The target is the addiction module toxin RelE from Cyclobacteriaceae.

Target sequence: MKVNVQLSKEAENDVLESFRWYESAKKGLGDEFLERLDFALNVIGENPVAYSFRYKKLVRAYPMNQFPFLILYIVKEGFVDVISIFHTSQNPKVWKKRI

Starting nanobody, numbered sequentially along the chain: EVQLVESGGGLVQAGDSLRLSCTASGRTSNIKYMAWFRQAPGKEREFVSVIRWYSGRTDYADSVRGRFSISADSAKNTVYLQMNSLKPEDTAVYYCAVKLYGSGSPDVRSGLSLHWGQGTQVTVSS

All structures and binding outcomes here are computational predictions, and none has been measured.

Suppose someone swaps Y101F and S105R into the starting binder's CDR3. Would that be an upgrade for predicted binding?

Result: Yes, an upgrade, and this variant becomes the running best. Phe101 lies against the target's Leu34 and Asp38 as tyrosine did, and shedding the hydroxyl may suit that partly greasy spot. Position 105 makes no lasting contact either way. The binder's Arg27 and Asn30 also gain hydrogen bonds to the backbone of the target's Val5 and Leu7, respectively. Neither mutation can be credited alone.

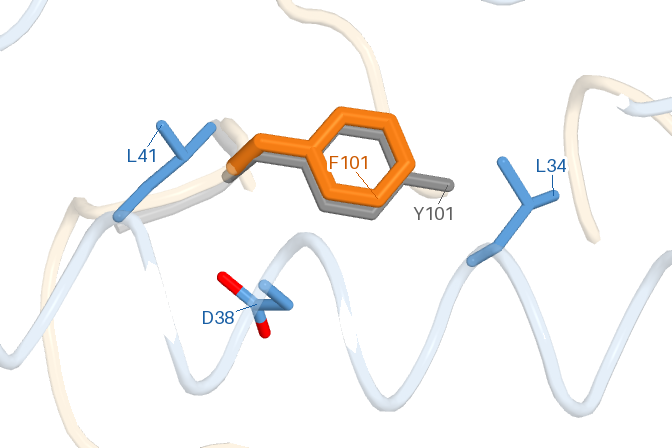
Y101F near the target's Leu34, Asp38 and Leu41, with the old side chain gray, the new one orange and target residues blue. Here and below, any dashes link polar atoms that lie close in one sampled model; a bond that most other predictions lack is treated as absent in the text.

Might R27T in CDR1 with R52N in CDR2 be expected to bind more poorly than the running best?

Result: Yes, poorer binding is expected. Thr27 still meets the target's Gln6 but lacks arginine's hydrogen bond to the Val5 backbone. Position 52 is marginal before and after. The binder's CDR3 gains contact with the target's Leu37 and Leu41 but loses a salt bridge to Asp38 and hydrogen bonds to Asn42, which may explain the decline.

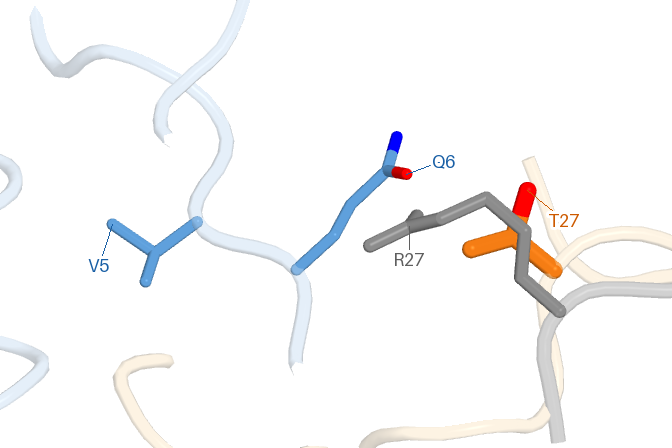
R27T beside the target's Val5 and Gln6.

With N30S and K32L in CDR1, does the modelled binder become less sticky?

Result: No, it becomes stickier in the model, and both mutations join the running best. Ser30 gives up asparagine's hydrogen bonds to the backbone of the target's Val5 and Leu7. Leu32 trades lysine's salt bridges with the target's Glu35 and Asp38 for close contact with Leu34 and Asp38. Meanwhile, the binder's Phe101 reaches the target's Leu7, and its Ser29 and Ser55 hydrogen-bond to Glu12 and Asp31, respectively. Better burial of greasy surface plausibly outweighs the lost polar bonds.

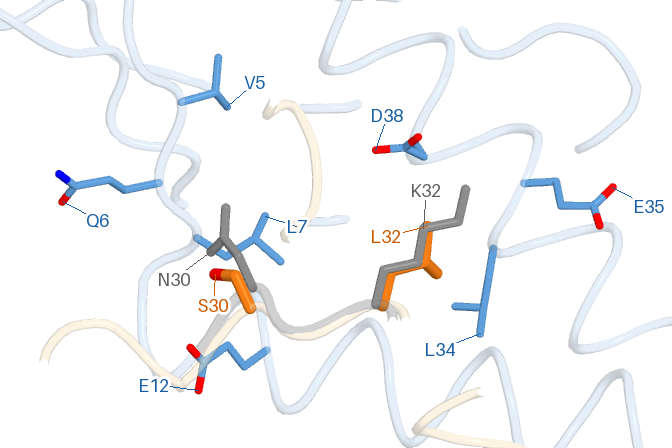
N30S and K32L with the target's Val5, Gln6, Leu7, Glu12, Leu34, Glu35 and Asp38.

Take S30T in CDR1 with S103T in CDR3: does predicted binding drop?

Result: No, it holds steady, and the running best stays. Thr30 rests against the target's Leu7, which serine only grazed, while the binder's Phe101 loses that contact. Thr103 keeps the hydrogen bond to the target's Asn42, which uses the binder's backbone and so need not depend on the side chain.

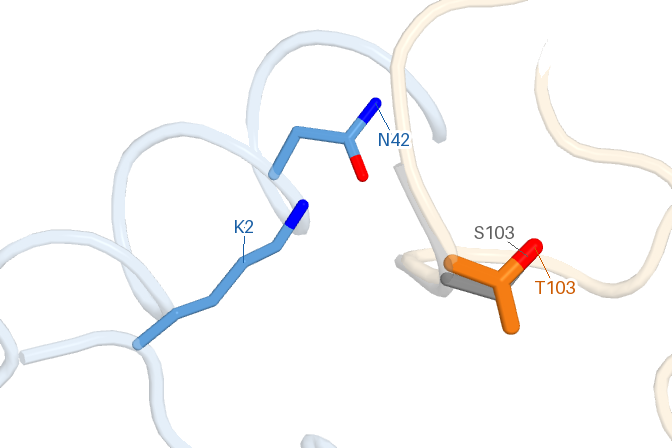
S103T near the target's Lys2 and Asn42.

Suppose S103T comes instead with S55R in CDR2. Would the model call that an upgrade?

Result: No, a large predicted downgrade. Ser55 sat against the target's Phe19 and hydrogen-bonded to Asp31. Arg55 forms salt bridges with the target's Glu23 and Asp31 but leaves Phe19. Thr103 again keeps its backbone bond and was tolerated in the previous step, so suspicion falls on arginine, perhaps too bulky here despite its suitable charge.

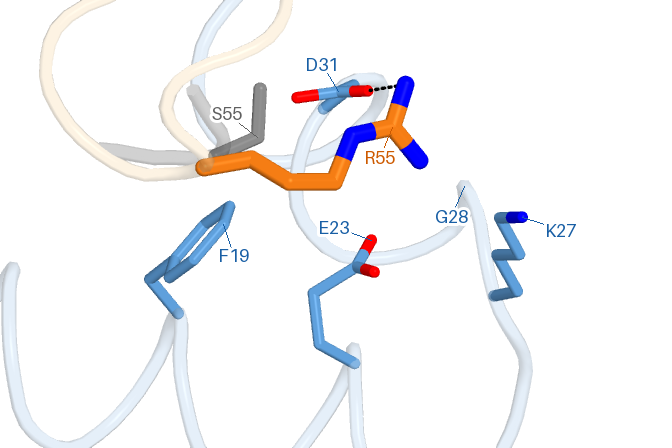
S55R among the target's Phe19, Glu23, Lys27, Gly28 and Asp31.

Might S29V in CDR1 with S55I be expected to weaken binding?

Result: Yes, far poorer binding is expected. Val29 and Ile55 still touch the target's Glu12 and Asp31, respectively, but cannot hydrogen-bond to them as the serines did, and Ile55 loses Phe19. Greasy groups against carboxylates are probably a poor exchange, and new salt bridges from the binder's Arg27 and Arg52 do not rescue it.

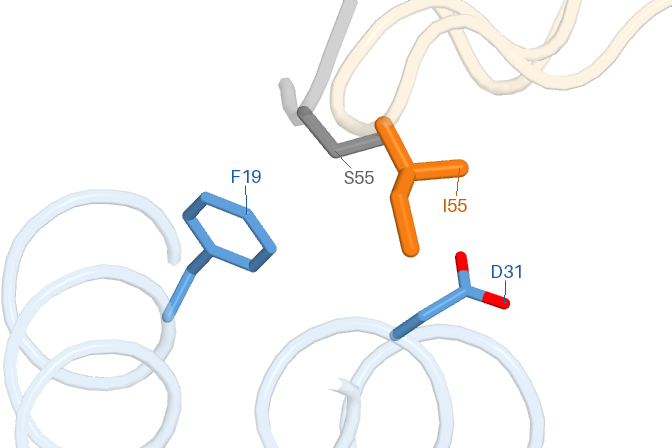
S55I beside the target's Phe19 and Asp31.

With Y54N and S55I together in CDR2, is the binder predicted to be less sticky?

Result: Yes, much less sticky in the model. The binder's Tyr54 covered the target's Val15, Leu16, Phe19 and Leu34, a hydrophobic patch formed by two helices. Small, polar Asn54 only brushes Glu12 and Leu16. Ile55 reaches the target's Phe19 and Leu34 but forfeits the hydrogen bond to Asp31, so both mutations may contribute.

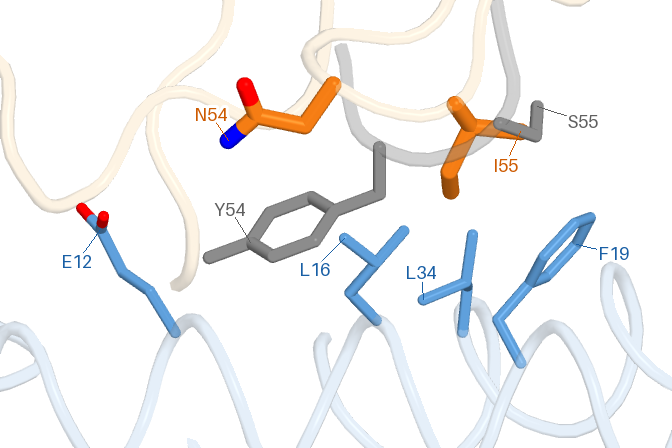
Y54N and S55I with the target's Glu12, Leu16, Phe19 and Leu34, the old binder laid onto the new pose.

Consider R27L in CDR1 with F101Y and G102K in CDR3: does computed binding drop?

Result: Yes, it drops steeply, and the model cannot place the binder reliably, so new contacts are unknown. In the running best, Arg27 meets the target's Gln6, Phe101 nestles among Leu7, Leu34, Leu37, Asp38 and Leu41, and the Gly102 backbone hydrogen-bonds to Asp38. Tyrosine at 101 gave a workable complex at the start, so lysine crowding the glycine's place is a reasonable, unproven suspect.

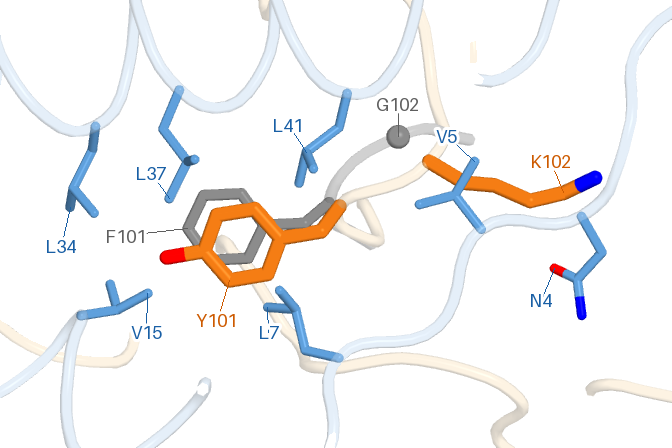
F101Y and G102K with the target's Asn4, Val5, Leu7, Val15, Leu34, Leu37 and Leu41.

Suppose we swap in R57Y in CDR2 and F101N in CDR3. Is that a predicted upgrade?

Result: No, a large downgrade, with no trustworthy modelled arrangement. Tyrosine cannot replace the salt bridge from the binder's Arg57 to the target's Asp31, and asparagine offers the target's leucines a small amide in place of a ring. Either loss could be decisive.

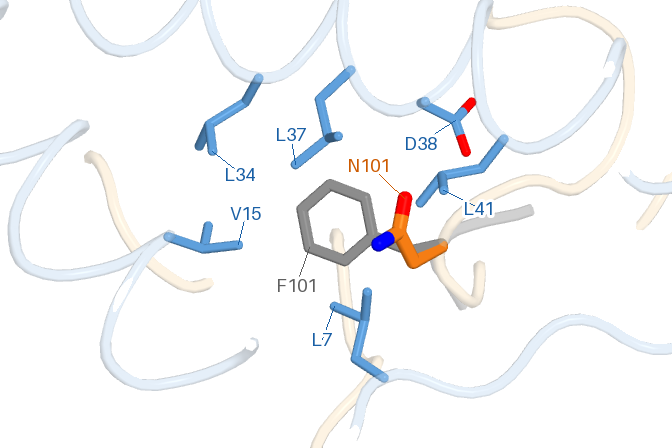
F101N with the target's Leu7, Val15, Leu34, Leu37, Asp38 and Leu41, the variant laid onto the earlier design's pose.

Might R27H, Y54V and G104T, spread across the three CDRs, be expected to bind more poorly?

Result: Yes, much poorer binding is expected. His27 loses the target's Gln6. Val54 keeps Phe19 and Leu34 but not Val15 or Leu16, suggesting that this patch needs reach as well as greasiness. Thr104 loses glycine's backbone hydrogen bond to the target's Asn42. The blame cannot be divided.

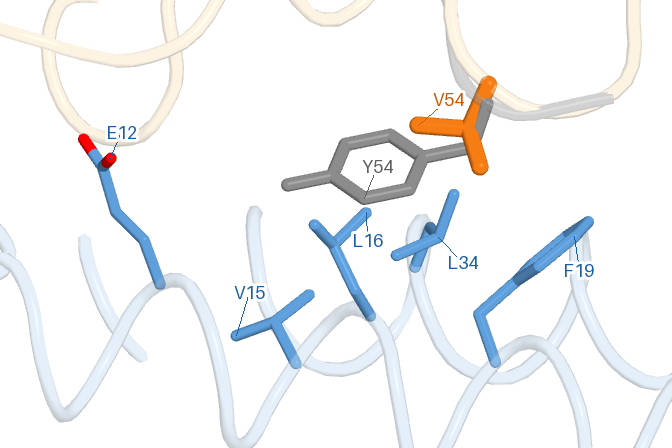
Y54V facing the target's Glu12, Val15, Leu16, Phe19 and Leu34.

With R27L, R52M and F101D, does the modelled binder become less sticky?

Result: Yes, far less sticky by prediction, and its placement is too uncertain to read contacts. The mutations remove the arginines that met the target's Gln6 and formed a salt bridge with Glu35. Asp101 would also put a negative charge among the target's leucines and beside Asp38, probably a costly combination of burial and repulsion.

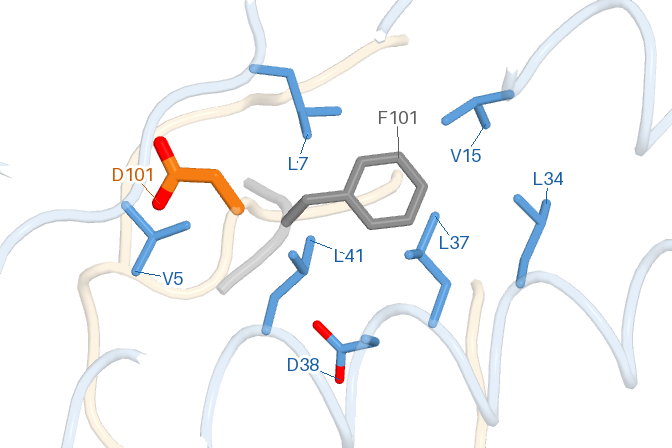
F101D with the target's Val5, Leu7, Val15, Leu34, Leu37, Asp38 and Leu41.

Judge R52Y with Y54V in CDR2: does predicted binding drop?

Result: Yes, it drops sharply. Tyr52 finds no stable partner, whereas arginine paired with the target's Glu35. Val54 again misses the target's Val15 and Leu16, and the binder's Ser55 loses its bond to Asp31. A tyrosine nearby apparently cannot stand in for the one at 54.

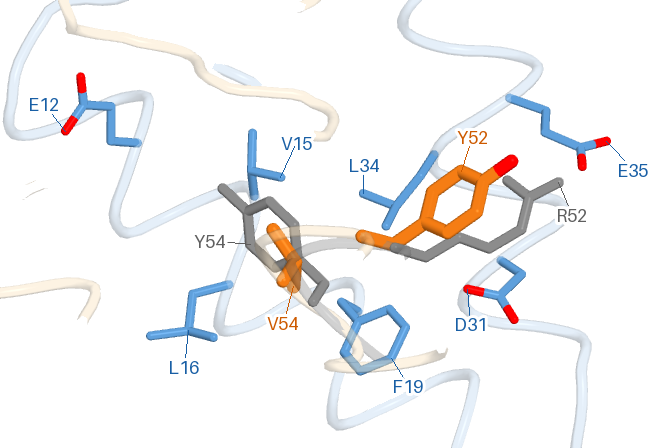
Y54V and R52Y with the target's Glu12, Val15, Leu16, Phe19, Asp31, Leu34 and Glu35.

Suppose someone introduces L100M and P106R in CDR3. Would predicted binding get an upgrade?

Result: No, more of a wash, so the running best stays. Met100 skims the target's Asp38 as leucine did, and Arg106 loses proline's faint contact with it. These positions seem peripheral, and the added positive charge finds no partner.

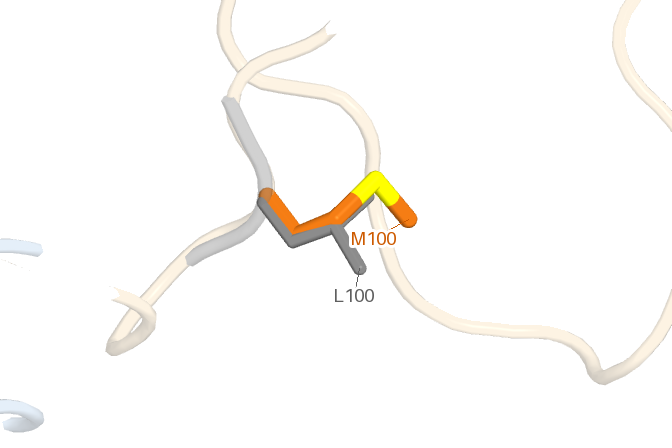
L100M, with no target residue close enough to be drawn.

Might K99T and P106I in CDR3 be expected to bind more poorly?

Result: Yes, poorer binding is expected. Short, neutral Thr99 loses lysine's salt bridge to the target's Asp38, while Ile106 stays at the fringe, near Glu35. The binder's Gly104 also loses its bond to the target's Asn42, although other polar contacts appear. Since position 106 tolerated arginine, the missing lysine is the likelier cause.

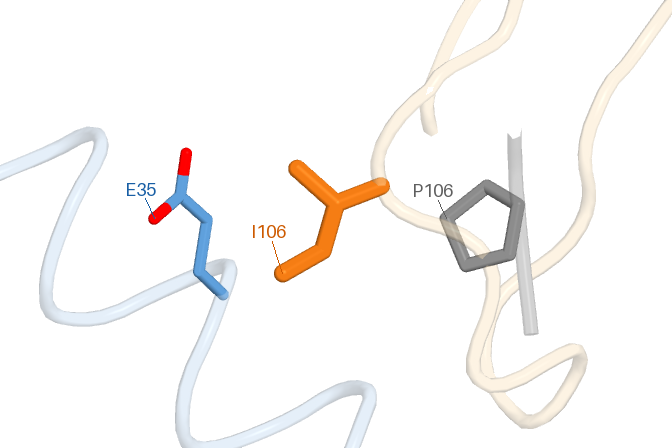
P106I near the target's Glu35, the old binder laid onto the new pose.

With S29G in CDR1 and V108I and L114F in CDR3, is the binder predicted to become less sticky?

Result: No, it is predicted to be stickier, and all three mutations enter the running best. Gly29 surrenders serine's hydrogen bond to the target's Glu12, and positions 108 and 114 have no persistent target contact before or after. Elsewhere, the binder's Tyr33 gains a hydrogen bond to the target's Glu35, and Phe101 reaches Val15. The loops may settle differently, but direct contacts at the mutated positions do not explain the gain.

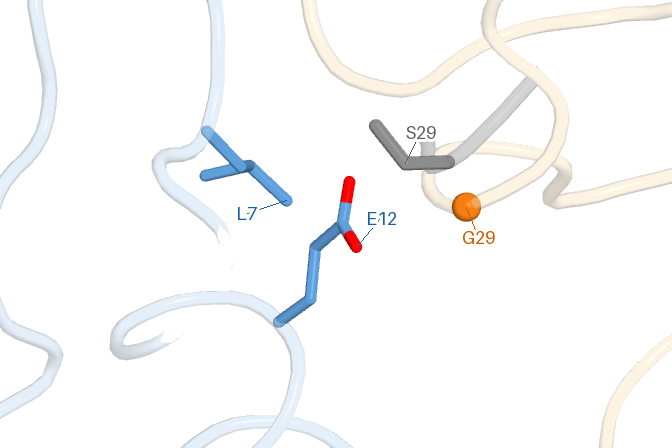
S29G near the target's Leu7 and Glu12.

Weigh R27Y, R57N and K99N against this running best: does computed binding drop?

Result: Yes, it drops a long way. Tyr27 loses the target's Gln6, Asn57 replaces salt bridges to Glu23 and Asp31 with a hydrogen bond to Asp31, and Asn99 loses the salt bridge to Asp38. Stripping positive charges that pair with an acidic surface is a likely cause.

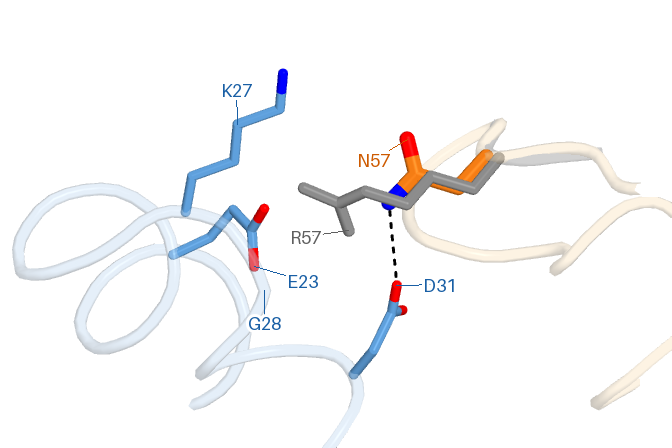
R57N with the target's Glu23, Lys27, Gly28 and Asp31.

Suppose we swap in R27K, R52Q and P106Y. Would the model see an upgrade?

Result: No, a predicted downgrade. Lys27 preserves the contact with the target's Gln6, and Tyr106 remains as marginal as proline. Neutral Gln52 loses the salt bridge to the target's Glu35, and the binder's Tyr33 and Ser55 lose their hydrogen bonds too. That points toward position 52 without isolating it.

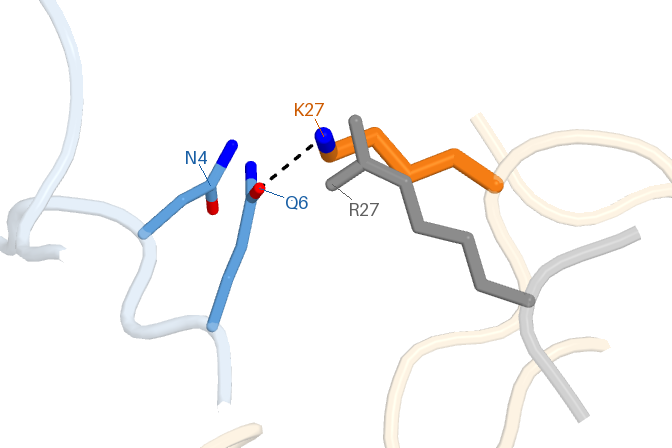
R27K beside the target's Asn4 and Gln6.

Might R27D, R57N and G104P be expected to bind more poorly?

Result: Yes, far poorer binding is expected. Asp27 leaves the target's Gln6 and sits near the like-charged Glu12. Asn57 again keeps only a hydrogen bond to the target's Asp31. Pro104, which has no backbone NH, loses glycine's bond to the target's Asn42. New salt bridges from the binder's Arg105 to the target's Glu35 and Asp38 do not compensate.

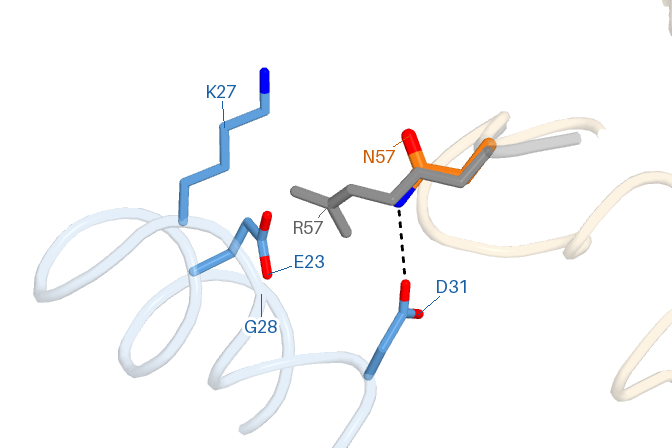
R57N near the target's Glu23, Lys27, Gly28 and Asp31.

The best design overall carries S29G, N30S, K32L, Y101F, S105R, V108I and L114F. It is predicted to bind far better than the start, with a confidently modelled interface.

Final sequence: EVQLVESGGGLVQAGDSLRLSCTASGRTGSILYMAWFRQAPGKEREFVSVIRWYSGRTDYADSVRGRFSISADSAKNTVYLQMNSLKPEDTAVYYCAVKLFGSGRPDIRSGLSFHWGQGTQVTVSS

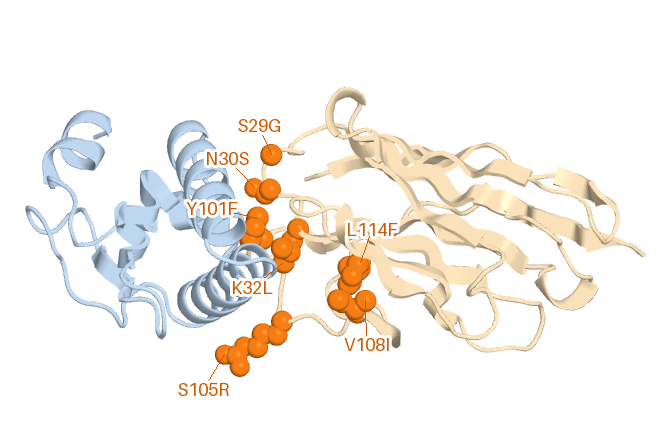
The final complex, with the target pale blue, the binder pale orange and side chains that differ from the start as orange spheres.

What, then, does this target want? The predictions favor aromatic rings on its hydrophobic face: the binder's Phe101 among the target's Leu7, Val15, Leu34, Leu37 and Leu41, and the binder's Tyr54 across Val15, Leu16, Phe19 and Leu34. The binder's Leu32 adds greasy contact alongside.

Around that core, they favor long, positive side chains paired with the target's acids: Arg52 with Glu35, Arg57 with Glu23 and Asp31, Lys99 with Asp38 and, in the final model, Arg105 with Glu46. The binder's Tyr33 and small Ser55 supply hydrogen bonds to the target's Glu35 and Asp31, respectively, while its Arg27 rests against Gln6. The backbone of binder residues 102 to 104 bonds to the target's Lys2, Asp38 and Asn42, and the predictions favor keeping both glycines there.

They disfavor smaller side chains at binder positions 54 and 101, bulk at 55, negative charge facing the target's acids, and loss of the paired positive charges. Binder positions 30, 100, 103 and 106 appear more forgiving. Because every step changes several residues together, these preferences remain inferences about individual positions.